# Reading a nanobody interface with a cyanobacterial L,D-transpeptidase domain

The starting design is a nanobody (VHH) that lies against its target using both CDR and framework residues. The target is an L,D-TPase catalytic domain-containing protein from Cyanophyceae.

Target sequence: MFKYWQTISSVFVTTLFLSAFSGWINLINSDVAIAQTASRSVRNQDIERLKRSGQRWIEIRLRSQRLLAWQGNRLVYAVVVSTGKSATPTPTGIFNIQTKHPTARMQGEDYNVPDVPHVMYYSGNYGIHGAYWHRSFGIPISHGCTNVAPDHAAWLYRWASVGTPVVVR

Starting nanobody: EVQLVESGGGLVQPGGSLTLSCAASGFTFSSSIMAWYRQAPGKKRELVAAISPEGGIYYMDSVKGRFTISRDNAKNSVYLQMNSLRAEDTAVYYCARIDPPDGGKTSWGQGTLVTVSS

A model of the two together, with the target as the first chain:
Amino acid sequence: MFKYWQTISSVFVTTLFLSAFSGWINLINSDVAIAQTASRSVRNQDIERLKRSGQRWIEIRLRSQRLLAWQGNRLVYAVVVSTGKSATPTPTGIFNIQTKHPTARMQGEDYNVPDVPHVMYYSGNYGIHGAYWHRSFGIPISHGCTNVAPDHAAWLYRWASVGTPVVVR
Amino acid sequence: EVQLVESGGGLVQPGGSLTLSCAASGFTFSSSIMAWYRQAPGKKRELVAAISPEGGIYYMDSVKGRFTISRDNAKNSVYLQMNSLRAEDTAVYYCARIDPPDGGKTSWGQGTLVTVSS
Repeated sequence: MFKYWQTISSVFVTTLFLSAFSGWINLINSDVAIAQTASRSVRNQDIERLKRSGQRWIEIRLRSQRLLAWQGNRLVYAVVVSTGKSATPTPTGIFNIQTKHPTARMQGEDYNVPDVPHVMYYSGNYGIHGAYWHRSFGIPISHGCTNVAPDHAAWLYRWASVGTPVVVR
Repeated sequence: EVQLVESGGGLVQPGGSLTLSCAASGFTFSSSIMAWYRQAPGKKRELVAAISPEGGIYYMDSVKGRFTISRDNAKNSVYLQMNSLRAEDTAVYYCARIDPPDGGKTSWGQGTLVTVSS
């Protein structure tokens, strides 16, 4: 997973005491702060609520390295993916797509990948995107993002919208 | 010194085909991501296709089904087969080497002009 959004625009993270302006911390993601998402458990009732809602939602299953696209309780797409390796795990929880980018540069301390296609961020720097630089789908090798083969990523990108729930478990 | 030498550009009618070639030297070709970019007049350079050492492949949406990227590690060469060419494919095409494992730079060739015109 990449450690930054953008420089800024943006950023933030943290700070809470002076964050008596607490909203500020939650709204402002510091360029410098590397806000990592804490893992949260996903309850069966959350899944059942999504299935009953009739809405589109994405499920990422870490153990099986699968991404499932749902319309309510109907499975409409399934693909083998590559999520975070043990040193940089993909956090579990319930999230939603926050931004979409046709391409983005993704970089961290030991990687710099230009023109990453079909990027959908759902929590800080965690996202779902195409990966043209490897074929290790089914093996968790990423820095925390969910890597999808480019053609499948294109389908997901067209299908999902900002606000689409993303469940990682 | 990294060298990337493109060839195969030229003038072609709409619906025609061209094969671009890129001869590479000065780096470990077999472990590098190789790519083709293009730049039309007045436009930003854009990624057309990429191929990883492991055979992962990407195409931009407008060229899918028409263009095919391939590599030959024995010849240190990367190719772009361009079929069903359209006027919008007119651009200077650049071979590129991307080396993300070490945070490396993208290296570029000098480019080869492809003109699609009747």

Numbering runs sequentially along each chain, without an antibody scheme. The nanobody's Ile33 (CDR1) and its Ala50, Ser52 and Tyr58 (CDR2) gather around target Tyr132 and Trp133, while its Glu54 and Gly55 meet the same loop around Arg135. Framework Tyr37 and Leu47 contact target Asp115, framework Lys64 forms a salt bridge with target Asp151, and Ile98 in CDR3 rests on target Pro114.

All structures and outcomes here come from computation, and none has been checked by experiment.

## 1. S52I

S52I is predicted to weaken binding, so the starting design remains the running best. Ser52 sits against target Trp133, and with isoleucine there the nanobody has no reliable placement. A hydrophobic group can suit a tryptophan neighbour, but this branched one probably lacks room.

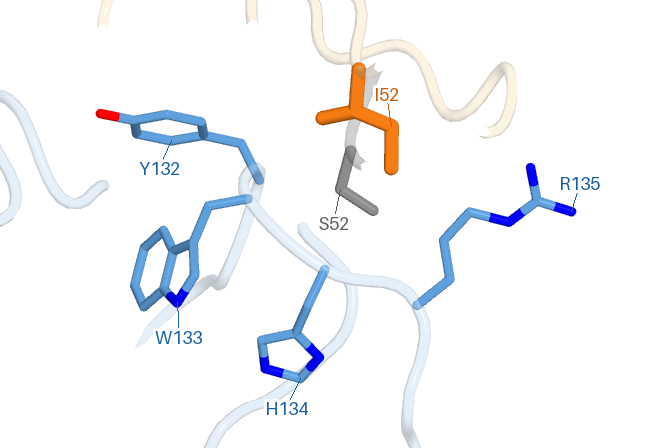
S52I beside target Tyr132 through Arg135, with the old side chain gray, the new one orange and target residues blue. These views use one predicted model apiece and draw its polar contacts as dashes; some don't hold up in repeat predictions, and the text doesn't count them.

## 2. D102S

D102S is superior by the score and becomes the running best. Neither residue at this CDR3 position holds a lasting contact with the target, and elsewhere the nanobody's Gly55 loses its backbone hydrogen bond to target Arg135. The contacts do not explain the gain.

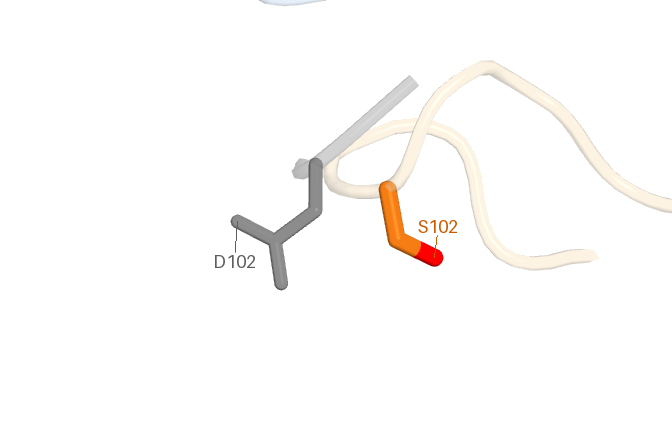
D102S, with no target residue near enough to be drawn.

## 3. P100F and P101G

Together, P100F and P101G leave predicted binding about the same and are not kept. In CDR3, Phe100 preserves proline's backbone hydrogen bond with target Asn112 and its packing on Val113, and adds target Tyr132 and Trp133. Position 101 trades a faint contact with target Asp110 for one with Asn112. Extra flexibility from losing two prolines may offset the added packing.

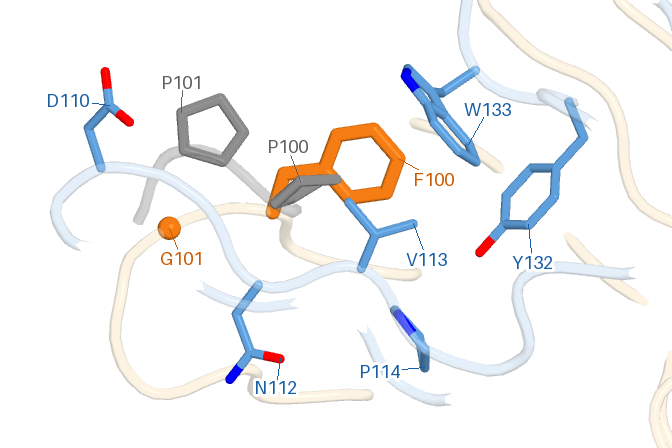
P100F and P101G with target Asp110, Asn112, Val113, Pro114, Tyr132 and Trp133.

## 4. G103A

The modelled interface deteriorates with G103A, which is dropped. Gly103 in CDR3 makes a backbone hydrogen bond to target Asn112, whereas alanine only grazes that residue. The nanobody's Tyr58 also loses its packing on target Tyr132, suggesting a shift that reaches beyond CDR3.

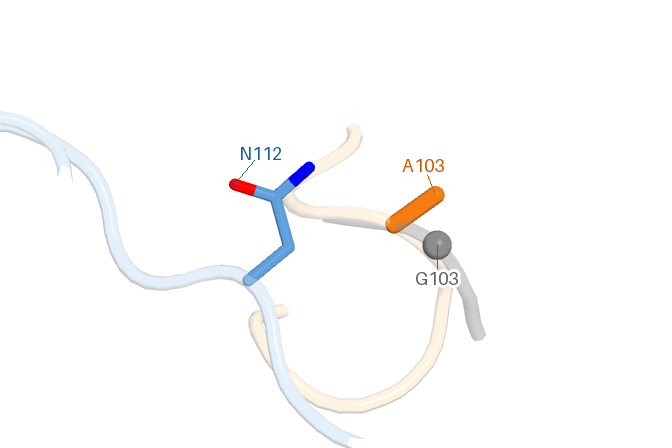
G103A next to target Asn112.

## 5. A50I and E54Q

The mutant carrying A50I and E54Q is expected to be a much weaker binder. In the running best, Ala50 lies against target Tyr132, while Glu54 leans on target Arg135 and hydrogen-bonds to it through its own backbone. The mutant has no dependable pose. Crowding at Tyr132 or loss of charge near Arg135 could be responsible, but the two cannot be separated.

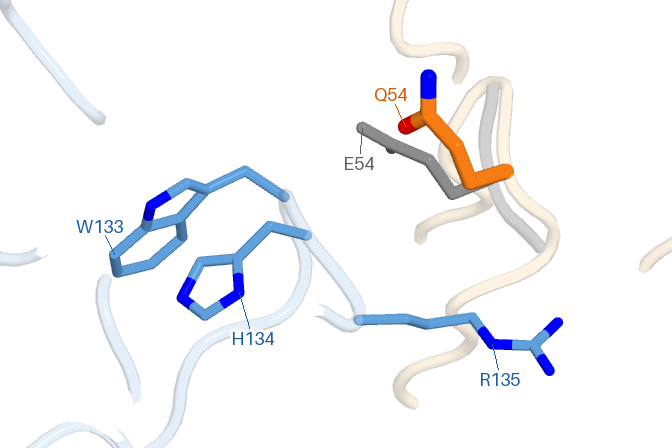
E54Q near target Trp133, His134 and Arg135, with the mutant laid onto the earlier design's pose.

## 6. G55T

G55T is expected to reduce affinity sharply. Gly55 in CDR2 only brushes target Arg135, yet threonine leaves the binding pose uncertain. Glycine may matter here for loop shape, since it permits backbone angles that a branched residue resists.

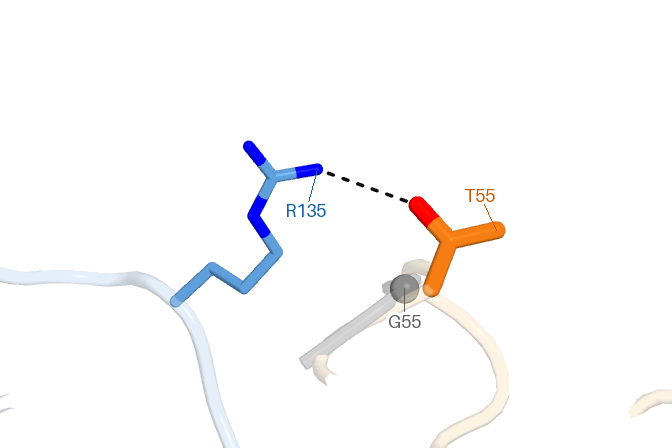
G55T beside target Arg135.

## 7. S52K and I57L

Combining S52K with I57L is predicted to weaken binding greatly, so the D102S mutant is still the running best. Ser52 rests on target Trp133 and Ile57 skims target Pro150, but no trustworthy complex emerges after the change. A long lysine at a snug site is a plausible cause, although I57L may contribute.

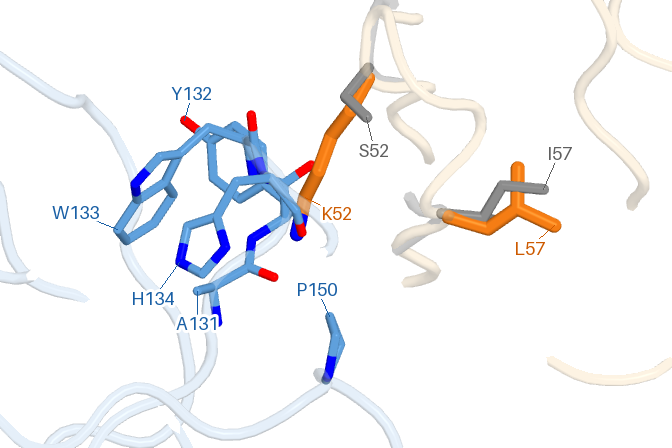
S52K and I57L laid onto the earlier design's pose, with target Ala131 through His134 and Pro150.

## 8. E54D

With E54D the modelled interface improves, and the mutation is carried forward. Glu54 engages only target Arg135 in the preceding design. Asp54 packs against both His134 and Arg135 and hydrogen-bonds to the Arg135 backbone, while framework Leu47 gains contact with target Tyr132. Being one methylene shorter may seat the same negative charge more neatly against this loop.

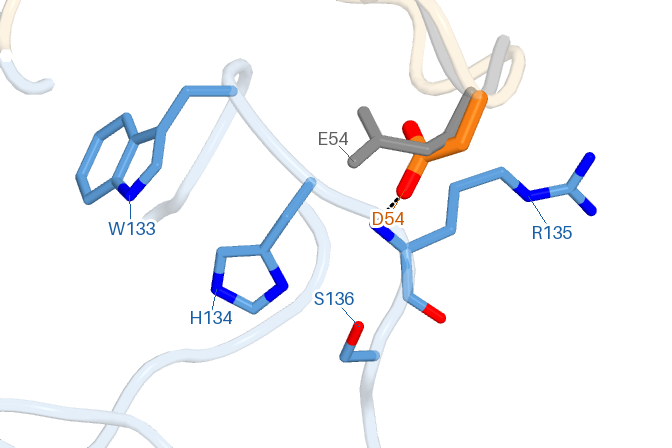
E54D with target Trp133, His134, Arg135 and Ser136.

## 9. I33V

I33V is expected to enhance affinity and joins the running best. Both side chains pack against target Tyr132 and Trp133, so the contacts alone give no reason. Valine stays hydrophobic with one less carbon, which may fit the two rings more comfortably.

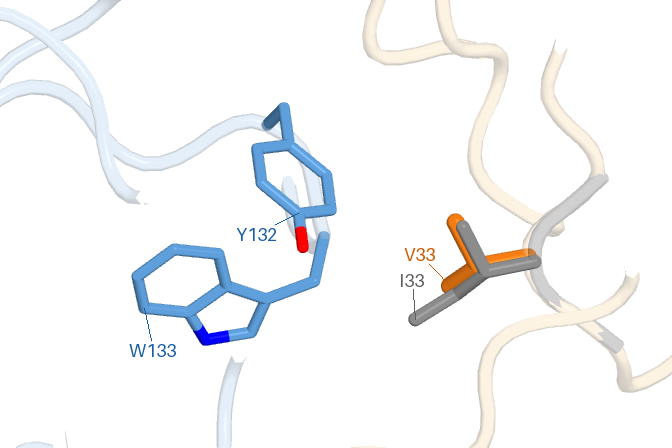
I33V against target Tyr132 and Trp133.

## 10. S52K and G55L

The pair S52K and G55L is far inferior by the score and is discarded. Before the change, Ser52 contacts target Trp133 and Gly55 just reaches target Arg135; afterwards the nanobody cannot be placed reliably. Neither mutation is isolated here, but the result agrees with earlier losses from enlarging either position.

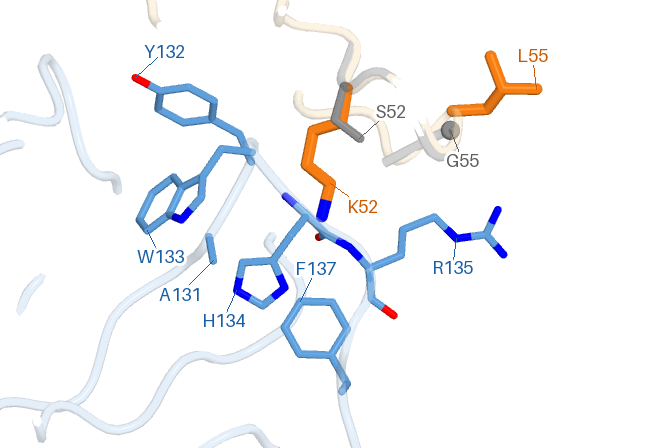
S52K and G55L laid onto the earlier design's pose, with target Ala131 through Arg135 and Phe137.

## 11. G56W

G56W is expected to give a far weaker binder. Gly56 makes only glancing contact with target Tyr132 and Arg135, and the tryptophan mutant has no convincing pose. An indole ring probably crowds the target loop or distorts CDR2. Light contact need not mean spare room.

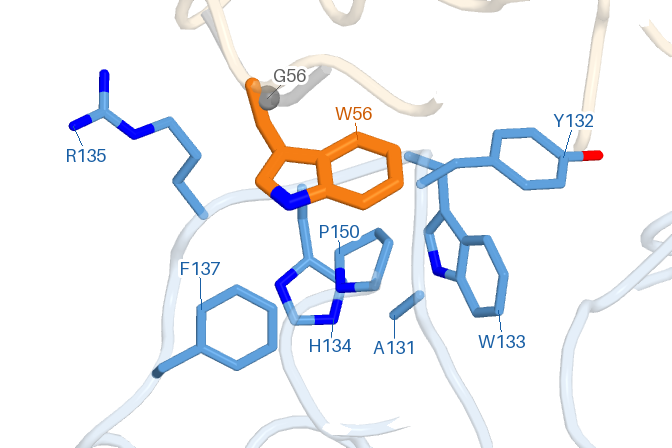
G56W laid onto the earlier design's pose, with target Ala131 through Arg135, Phe137 and Pro150.

## 12. G103N

Predicted affinity is essentially unchanged by G103N, so glycine stays. Both residues merely graze target Asn112. The backbone hydrogen bond lost with G103A is already absent from this running best, which may be why replacing glycine costs so little here.

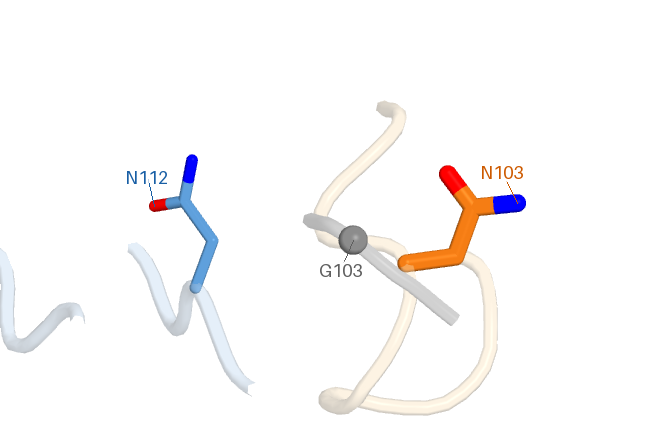
G103N next to target Asn112.

## 13. D54S

The modelled interface deteriorates severely with D54S, and aspartate is retained. Asp54 packs against target His134 and Arg135, with hydrogen bonds to the latter. The mutant adopts a different pose, in which Ser54 touches target Asp46 and makes backbone hydrogen bonds to Asp46 and Arg49. This suggests that the carboxylate helps hold the nanobody at its original site.

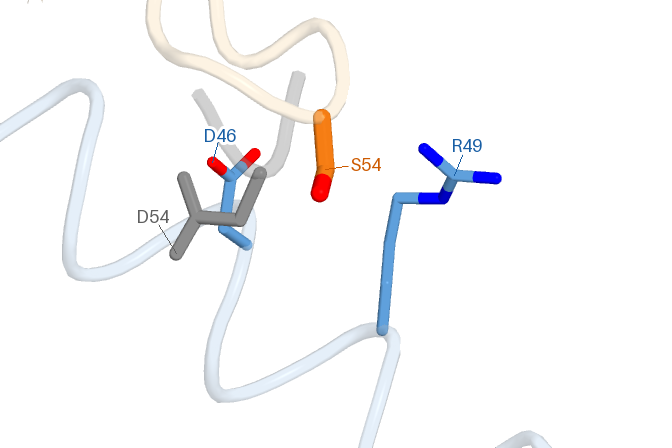
D54S near target Asp46 and Arg49, with the old binder laid onto the new pose.

## 14. S52T

S52T is predicted to weaken binding substantially and is rejected. Threonine still contacts target Trp133, but the nanobody's Asp54 loses both its packing on target His134 and its hydrogen bond to the Arg135 backbone. One extra methyl group appears enough to displace CDR2, consistent with the other enlargements of Ser52.

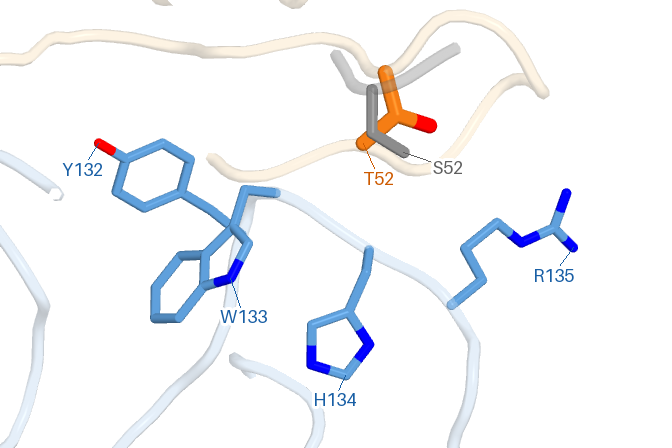
S52T with target Tyr132, Trp133, His134 and Arg135.

## 15. P101Y and G104N

P101Y with G104N is predicted to strengthen binding, and both are kept. In CDR3, Pro101 scarcely reaches target Asp110, whereas Tyr101 packs against target Trp133. Gly104 brushes target Arg105 and Asn112, while Asn104 has no persistent partner. The new aromatic contact is the likelier explanation, but neither mutation is tried alone.

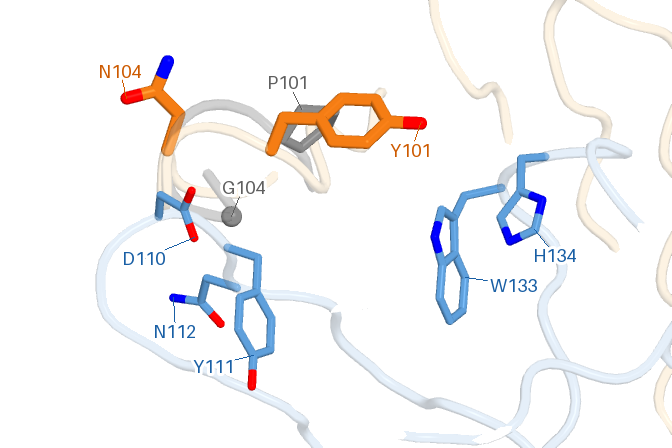
P101Y and G104N with target Asp110, Tyr111, Asn112, Trp133 and His134.

## The resulting design and the target's preferences

The overall best design carries I33V, E54D, P101Y, D102S and G104N. It is far superior to the start by the score, and its interface is predicted with confidence.

Final nanobody: EVQLVESGGGLVQPGGSLTLSCAASGFTFSSSVMAWYRQAPGKKRELVAAISPDGGIYYMDSVKGRFTISRDNAKNSVYLQMNSLRAEDTAVYYCARIDPYSGNKTSWGQGTLVTVSS

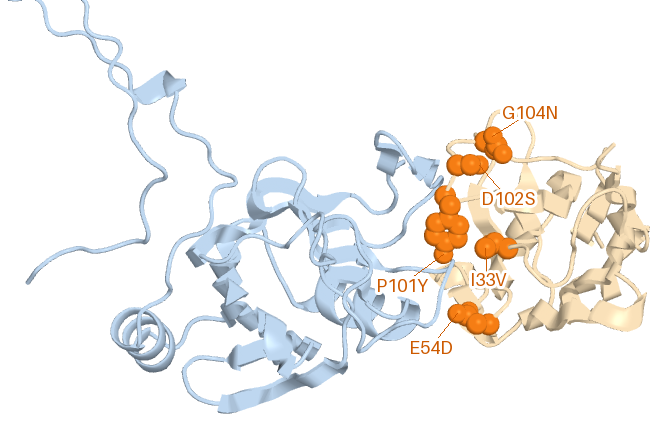
The whole final complex, with the target pale blue, the binder pale orange and side chains that differ from the start as orange spheres.

The predictions favor a binder that closely surrounds target Tyr132 and Trp133. Compact side chains at Val33, Ala50 and Ser52 meet these rings, along with the larger hydrophobic or aromatic Leu47, Tyr58, Ile98 and Tyr101. At binder position 54, a short acidic side chain suits target His134 and Arg135, with aspartate preferred to glutamate and strongly preferred to serine.

Around this core, the best model keeps binder Tyr37 hydrogen-bonded to target Asp115, binder Lys64 paired with target Asp151, and the backbone of binder Pro100 bonded to that of target Asn112, though no mutant isolates the value of these bonds. CDR3 tolerates some variation, and serine is favored over aspartate at position 102.

What the predictions most consistently disfavor is added bulk in CDR2. They support keeping Ser52, Gly55 and Gly56, and less certainly Ala50, so that this loop can lie close to the target with Asp54 in place.